The target is a dynamin-type G domain-containing protein from flowering plants, possibly just one domain of it: MENLISLVNKLQRACTALGDHGEESALPTLWDSLPSIAVVGGQSSGKSSVLESVVGKDFLPRGSGIVTRRPLVLQLHRIDGDREYAEFMHVPRKRFTDFAMVRKEIADETDRQTGHGKGISSVPIHLSIFSPNVVNLTLIDLPGLTKVAVEGQPESIVQEIENMVRAFIEKPNCIILAVSPANQDLATSDAIKISREVDPKGERTFGVLTKIDLMDKGTDAVDVSSTIKC

The starting binder is a nanobody: QWQLVESGGGLVQAGGSLRLSCTASGFTVRNATMGWYRQTAGNEREWVALISSGGGTGYADSVKGRFTISRDNAKNTVYLQMNSLKPEDTAVYYCTAGIESERTGRYYYYWGQGTPVTVSS

Backbone model:
């Protein structure tokens, strides 16, 4: 967890031409200036575990195949005190304090738009998390890239996911966090490939390597390696 | 300053149709997640429809097949076409926006003032 927060801090410092704040006191200011971070990865790349490590909670649905079927716009808000809660745009005026219920609502709202099968939708879920243990940051979780359709999916889903991911990451004011398994050859990484298409100079793309066997077992074992590129 | 202005509400007979409009200022609807919510008697606010910046749409089960959300980028306006209206559709309808700041990439969520719709039996 702290390694991922440290990675985000390094990303903030490395990518800002104005981020010449080499002191620890500059970190809160840099958070307020950081653009949105789109988290891109293949199926089973450990992308959800990376996101949950930043938040410090288990709040994302889990399962085999494509688990994330809608974009998730996740906005973290640091607050004073000891309260932690979440709010959805689509469930106004309800504060979720039980993060198992947040996970359930993400899954239920995904199913309401895509059915209970394995379809996808480009309509985002908007989620805000308020906690003293987070930083002010906007993260965009995207459906996992895949090379093939699995059972129950149309063959067009491969291109639909790519088109959806591209639409988010082609925006110039968007940092790309490309998540790949540590045991994968980076030359075959779908996350790196699509990132190079929209950011060929690598000016806003950063890689995260994951140890998938540990990360897919919930939050009890996360070992994240990273490469910073700016 | 960002603003949302709803219009098109009113009184209509069951089975009838209305089209609600939501005109935005201070941001472009093309770059936002836009939507409609409604609040019925008893202070319940429920989701009705959403349209993403990419044009994908979603609907609550209670309105699927009867309501259509659409966007006119030239007029910076989002519409809710409501057909086959039922007395249960009586509510105040609110336009909503999830707006991404061009400078920071942060999202801000905003609600309009609402437009009342009454469906008589």
């Amino acid at each position: 967890m702290e390694n991922l927060i440290s990675l985000v801090n390094k990303l903030q410092r490395a990518c800002t031409a104005l981020g010449d704040h080499g002191e620890e006191s500059a970190l809160p200011t840099l958070w307020d200036s950081l653009p949105s971070i789109a988290v891109v990865g293949g199926q089973s790349s450990g992308k959800s575990s990376v996101l949950e490590s930043v938040v410090g909670k288990d709040f994302l649905p889990r399962g085999s195949g494509i688990v994330t079927r809608r974009p998730l716009v996740l906005q973290l808000h640091r607050i004073d005190g000891d309260r932690e809660y979440a709010e959805f745009m689509h469930v106004p005026r309800k504060r979720f304090t039980d993060f198992a219920m947040v996970r359930k609502e993400i899954a239920d709202e995904t199913d309401r738009q895509t059915g209970h099968g394995k379809g996808i939708s480009s309509v985002p879920i908007h989620l805000s998390i308020f906690s003293p243990n987070v930083v002010n940051l906007t993260l965009i979780d995207l459906p996992g890239l895949t090379k093939v359709a699995v059972e129950g999916q149309p063959e067009s889903i491969v291109q639909e996911i790519e088109n959806m991911v591209r639409a988010f990451i082609e925006k110039p004011n968007c940092i790309i966090l490309a998540v790949s398994p540590a045991n994968q050859d980076l030359a075959t990484s779908d996350a790196i490939k699509i990132s190079r298409e929209v950011d060929p100079k690598g000016e806003r793309t950063f890689g995260v390597l994951t140890k998938i066997d540990l990360m897919d077992k919930g939050t009890d074992a996360v070992d994240v390696s990273s490469t910073i590129k700016c | 300053q960002w603003q949302l202005v709803e219009s098109g509400g009113g009184l209509v007979q069951a089975g009838g149709s209305l089209r609600l409009s939501c005109t935005a200022s201070g941001f472009t609807v093309r770059n936002a997640t836009m939507g409609w919510y409604r609040q019925t008697a008893g202070n319940e606010r429920e989701w009705v429809a959403l349209i993403s910046s990419g044009g994908g749409t979603g609907y609550a089960d209670s309105v699927k097949g009867r309501f259509t959300i659409s966007r006119d980028n030239a007029k910076n306006t989002v519409y809710l076409q409501m057909n086959s209206l039922k007395p249960e559709d009586t509510a105040v309808y609110y336009c909503t926006a999830g707006i991404e700041s061009e400078r920071t990439g942060r999202y801000y969520y905003y609600w309009g003032q609402g437009t009342p719709v009454t469906v008589s039996s």

Numbering runs sequentially along each chain, with no antibody scheme, and residues are the nanobody's unless marked as the target's. The site centres on the target's strand residues Val73, Gln75, His126 and Thr138, covered by Tyr107 in the CDR3 loop. CDR2 meets target Val123, while the framework rests against target Met89, His90 and Pro92. All structures and binding effects here come from computed models of the complex, not from measurements.

Each round alters the template, the best design so far. What happens with Leu50→Trp, Thr57→Val and Arg106→Gln? Leu50 lies against target Val123, Thr57 grazes it, and Arg106 leans on target Gln75.

Result: The variant is expected to be a much weaker binder. It has no reliable placement on the target. Tryptophan may be too bulky here, though any of the three could be responsible.

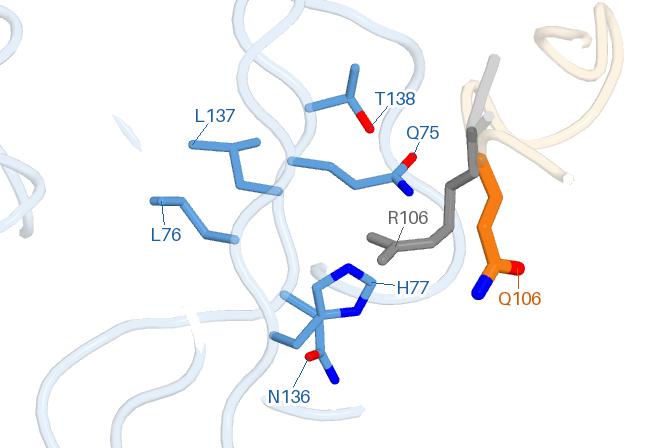
Arg106→Gln near target Gln75 and His77, with the old side chain gray, the new one orange and target residues blue. Throughout, dashed lines are the polar contacts of just the one model drawn; the text follows the consensus of the predictions, so the two can differ.

How do Gly98→Leu, Ile99→Val and Ser101→Asp fare? Gly98 brushes target Met89, and the other two make no lasting contact.

Result: This is a far poorer predicted binder. No convincing complex emerges, which the sparse original contacts do not explain.

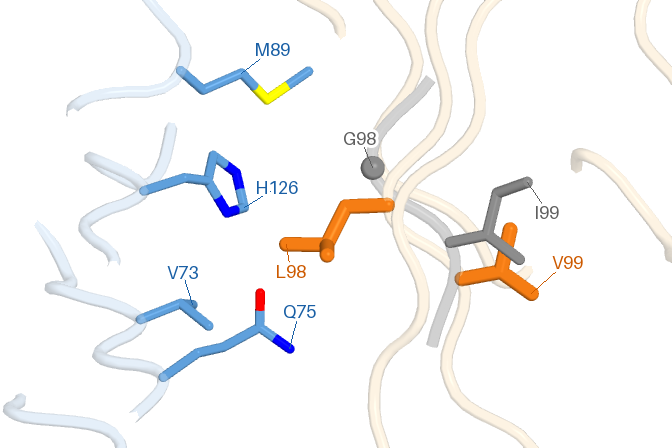
Gly98→Leu and Ile99→Val near target Met89 and His126.

What about Glu100→Asp with Gly105→Glu? Glu100 forms a salt bridge with target Lys171, while Gly105 skims target Ser36, Thr138 and Asn173.

Result: The pair is computed to be strongly unfavorable. The binding position becomes uncertain. The shorter aspartate may not reach the lysine, or glutamate may crowd glycine's space.

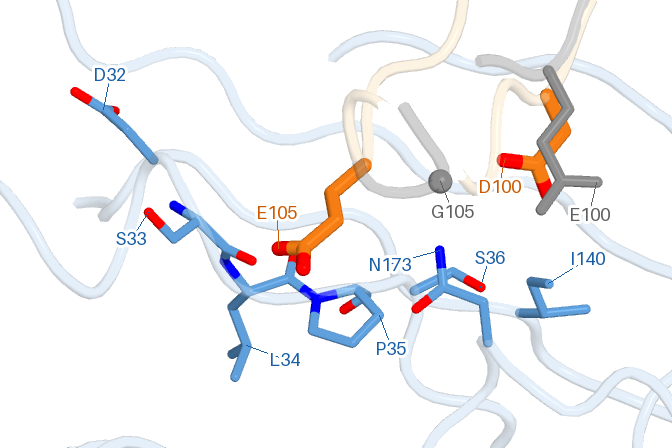
Glu100→Asp and Gly105→Glu near target Ser36 and Asn173.

What follows from Thr33→Leu and Glu100→Gln? Thr33, in CDR1, hydrogen-bonds to target His126, and Glu100 pairs with target Lys171.

Result: The design is a better predicted binder and becomes the template. Leu33 nestles against target Met89 and His126, and Gln100 hydrogen-bonds to the lysine. Arg106 gains a hydrogen bond to target Leu76's backbone, while some framework contacts disappear. Added nonpolar contact may outweigh the lost salt bridge, but neither substitution is tested alone.

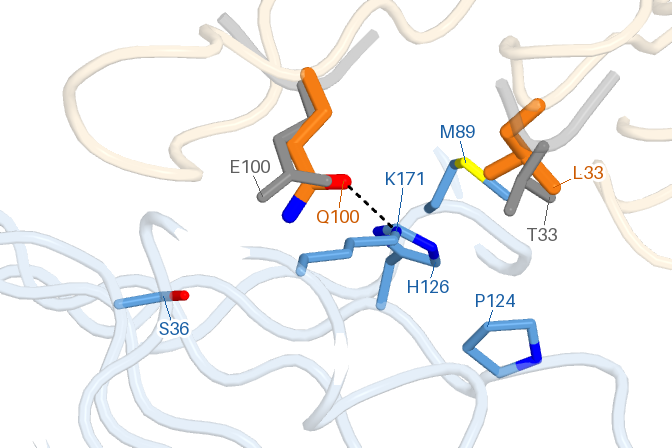
Thr33→Leu and Glu100→Gln near target Met89, His126 and Lys171.

How does CDR3 respond to Thr104→Ala, Gly105→Arg and Tyr109→Ala? Thr104 shares a backbone hydrogen bond with target Ser36, which Gly105 grazes. Tyr109 covers target Met89 and hydrogen-bonds to target His126.

Result: A much weaker binder is expected. With no dependable complex to inspect, plausible causes are the missing aromatic ring and arginine's bulk.

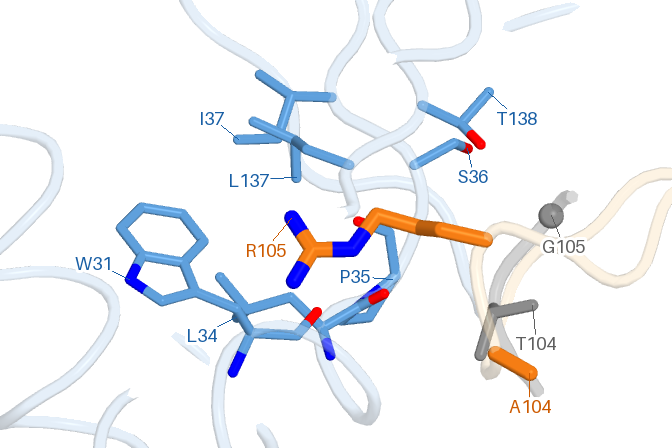
Thr104→Ala and Gly105→Arg near target Pro35 and Ser36.

What do Leu33→Thr and Tyr109→Gln do together? Both existing residues contact target Met89 and His126.

Result: They are computed to be highly unfavorable. The nanobody finds no clear position, perhaps because this patch loses both nonpolar partners at once.

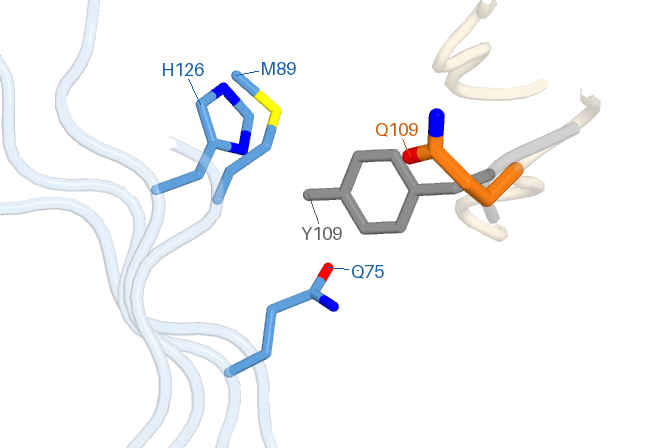
Tyr109→Gln near target Met89 and His126.

And Gly105→Gln with Arg106→Lys? Gly105 lies close to target Ser36, while Arg106 hydrogen-bonds to target His77 and Leu76.

Result: The variant is a much poorer predicted binder. Its placement is unresolved. Lysine keeps the charge but may not reproduce arginine's hydrogen bonds, and the loop may need glycine's small size.

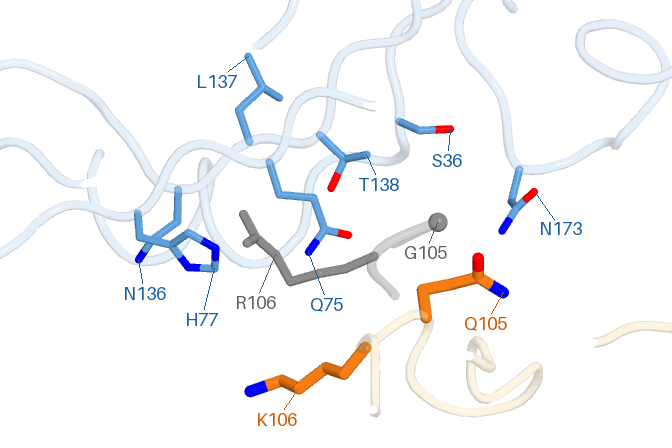
Gly105→Gln and Arg106→Lys near target Ser36 and His77.

What comes of Gly56→Tyr, Gly58→Arg and Arg106→Met? In CDR2, Gly56 skims target Ser122 and Val123, and Gly58 brushes target Gln113. Arg106 bonds to target Leu76 and His77.

Result: This combination is expected to bind far more weakly. No trustworthy arrangement appears. Methionine cannot replace arginine's side-chain hydrogen bonds, and the large CDR2 residues may not fit.

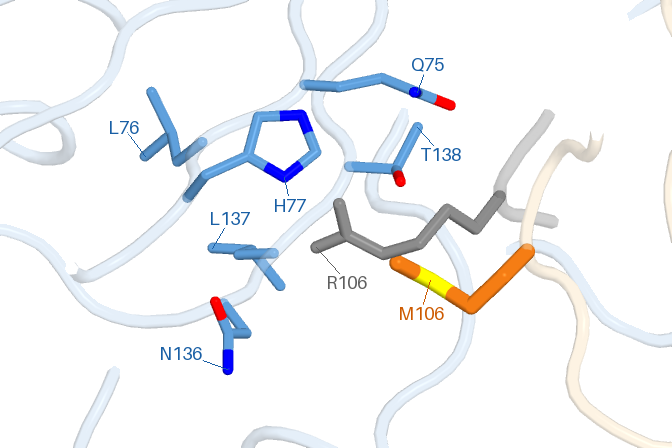
Arg106→Met near target Leu76 and His77.

How about Gly54→Leu and Arg103→Tyr? Gly54, in CDR2, has no regular partner, and Arg103 only brushes target Ser33, Pro35 and Asn173.

Result: The design is expected to be a much stronger binder, and both substitutions carry forward. Leu54 reaches target Ser122 and the target's helix residues Met164 and Ala167, while Ser52 and the Gly56 backbone gain hydrogen bonds to that serine. Tyr103 merely grazes target Asn173. The new hydrophobic contact seems the likelier cause, though it is not isolated.

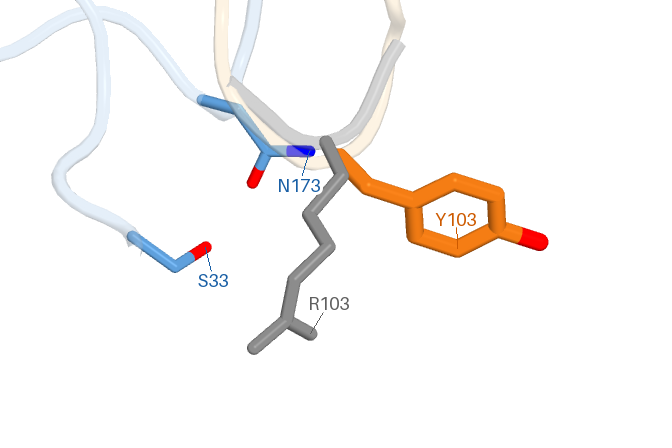
Arg103→Tyr near target Ser33 and Asn173.

What is the effect of Gly98→Leu, Gln100→Glu and Ser101→Asp? Of the existing residues, only Gln100 has a steady contact, its hydrogen bond to target Lys171.

Result: The set is computed to be very unfavorable. It yields no reliable complex, and the contacts offer little explanation. The second round shares Leu98 and Asp101, making either a suspect.

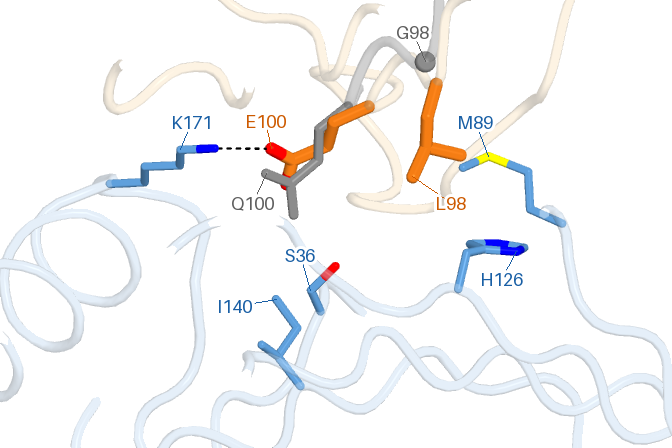
Gly98→Leu and Gln100→Glu near target Met89 and Lys171.

Where do Leu33→Tyr, Arg106→His and Tyr107→Glu lead? Leu33 touches target Met89, Pro124 and His126, Arg106 bonds to target Leu76 and His77, and Tyr107 lies across target Val73 and His126.

Result: They give a far poorer predicted binder. Its position is uncertain. Putting a charge where a ring covers valine is probably costly, though the other substitutions may contribute.

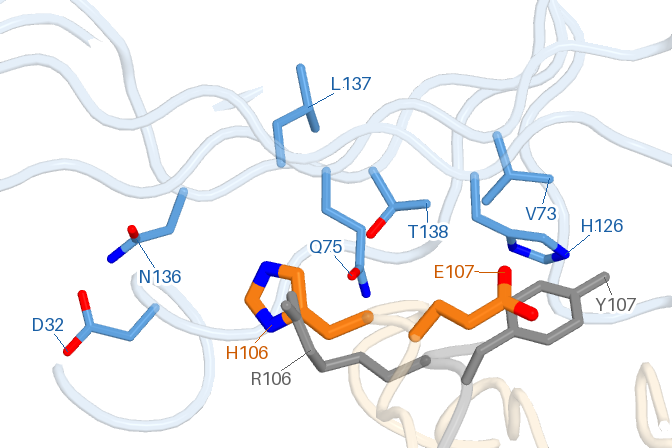
Arg106→His and Tyr107→Glu near target Val73, Gln75 and His126.

What happens with Leu33→Thr, Gly98→Ile and Tyr109→Gln? Leu33 and Tyr109 both rest on target Met89 and His126, while Gly98 has no stable contact.

Result: The trio is computed to be favorable, giving a new template. Ile98 now covers target Met89 and His126, Gln109 keeps contact with the methionine, and Thr33 just grazes target Pro124. Glu44 gains a salt bridge to target Arg93 and Gln100 a hydrogen bond to target Ser36, while Thr104 and Arg106 lose bonds to the target's backbone. The same substitutions at 33 and 109 are unfavorable in the sixth round, so isoleucine probably takes over their packing role, although the template has also changed in between.

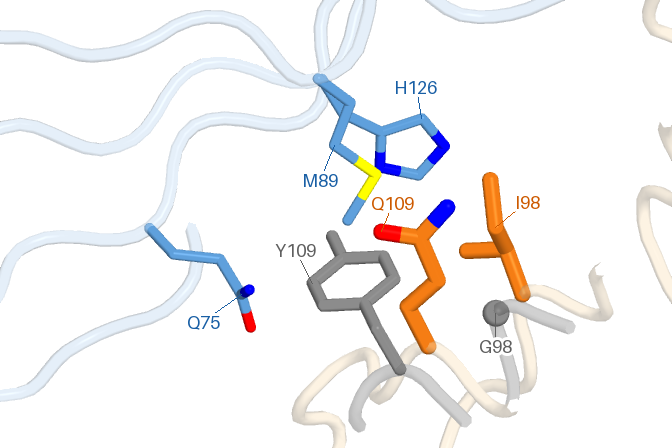
Gly98→Ile and Tyr109→Gln near target Met89 and His126.

How do Gln100→Tyr and Arg106→Tyr compare? Gln100 hydrogen-bonds to target Ser36 and Lys171, while Arg106 now only skims the area around target Gln75 and His77.

Result: The variant is expected to be a much weaker binder. Tyr100 bonds to target Leu34's backbone, and Tyr106 lies on target Gln75 and His77, bonding to target Leu76 and Asn136. However, the nanobody shifts, losing contacts with target His90, Pro92 and Asn173. Accommodating the rings seems to cost more than it gains.

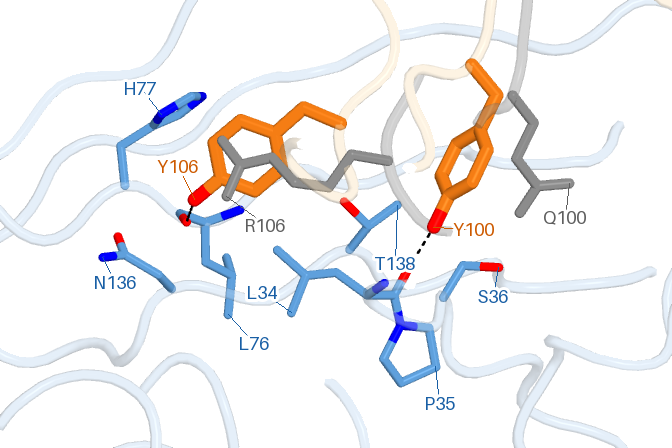
Gln100→Tyr and Arg106→Tyr near target Leu34, His77 and Asn136.

What of Gly58→Pro and Tyr107→Glu? Gly58 lightly touches target Gln113 and Val123, and Tyr107 covers target Val73, His126 and Thr138.

Result: This pair is computed to be strongly unfavorable. No clear binding position remains, as in the earlier round with Glu107. That points to the lost ring, though proline could also distort CDR2.

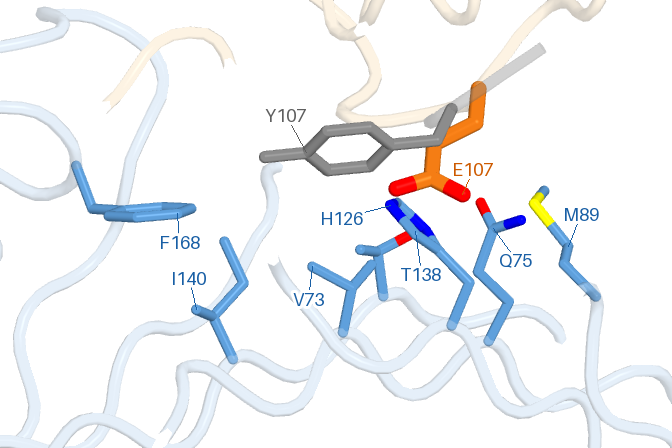
Tyr107→Glu near target Val73, His126 and Thr138.

What do Thr57→Ile and Ile98→Glu bring? Thr57 brushes target Ser121 and Val123, while Ile98 sits against target Met89 and His126.

Result: The design is a much poorer predicted binder. It lacks a dependable placement, plausibly because charged glutamate is ill suited to covering the methionine.

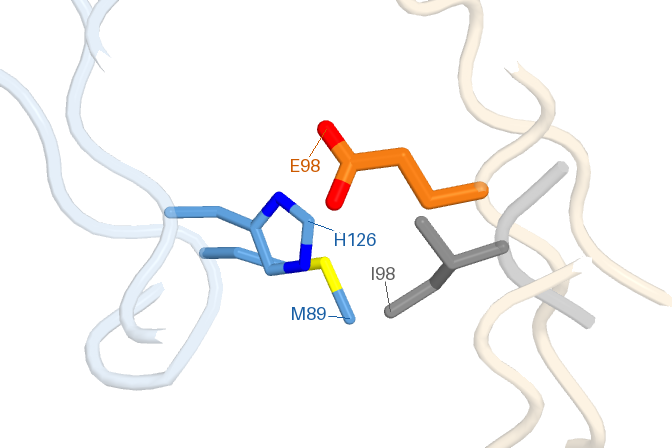
Ile98→Glu near target Met89 and His126.

The best design comes from the twelfth round and is a far better predicted binder than the start. It carries Gly54→Leu, Gly98→Ile, Glu100→Gln, Arg103→Tyr and Tyr109→Gln: QWQLVESGGGLVQAGGSLRLSCTASGFTVRNATMGWYRQTAGNEREWVALISSLGGTGYADSVKGRFTISRDNAKNTVYLQMNSLKPEDTAVYYCTAIIQSEYTGRYYQYWGQGTPVTVSS

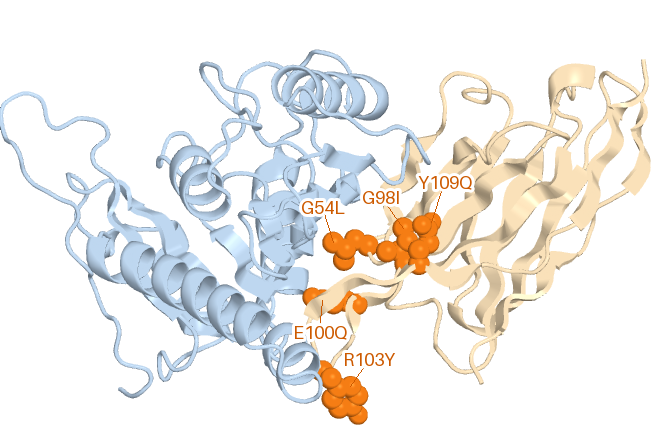
The final complex, with the target pale blue, the binder pale orange and side chains that differ from the start as orange spheres.

For this target, the predictions favor nonpolar cover in several places: Tyr107 over target Val73 and His126, Leu54 against target Met164 and Ala167, and Leu50 on target Val123. Target Met89 also appears to need a hydrophobic partner, supplied by Ile98 or by Leu33 with Tyr109. Around these sit polar contacts, from Gln100 to target Ser36 and Lys171, Ser52 to target Ser122, and Glu44 to target Arg93.

Because substitutions always come in groups, the warnings are tentative. The predictions argue against glutamate at 98 or 107, aspartate at 101, large side chains in place of Gly105, replacing Gly58 or Arg106, and stripping nonpolar cover from target Met89 and His126 without restoring it from another position.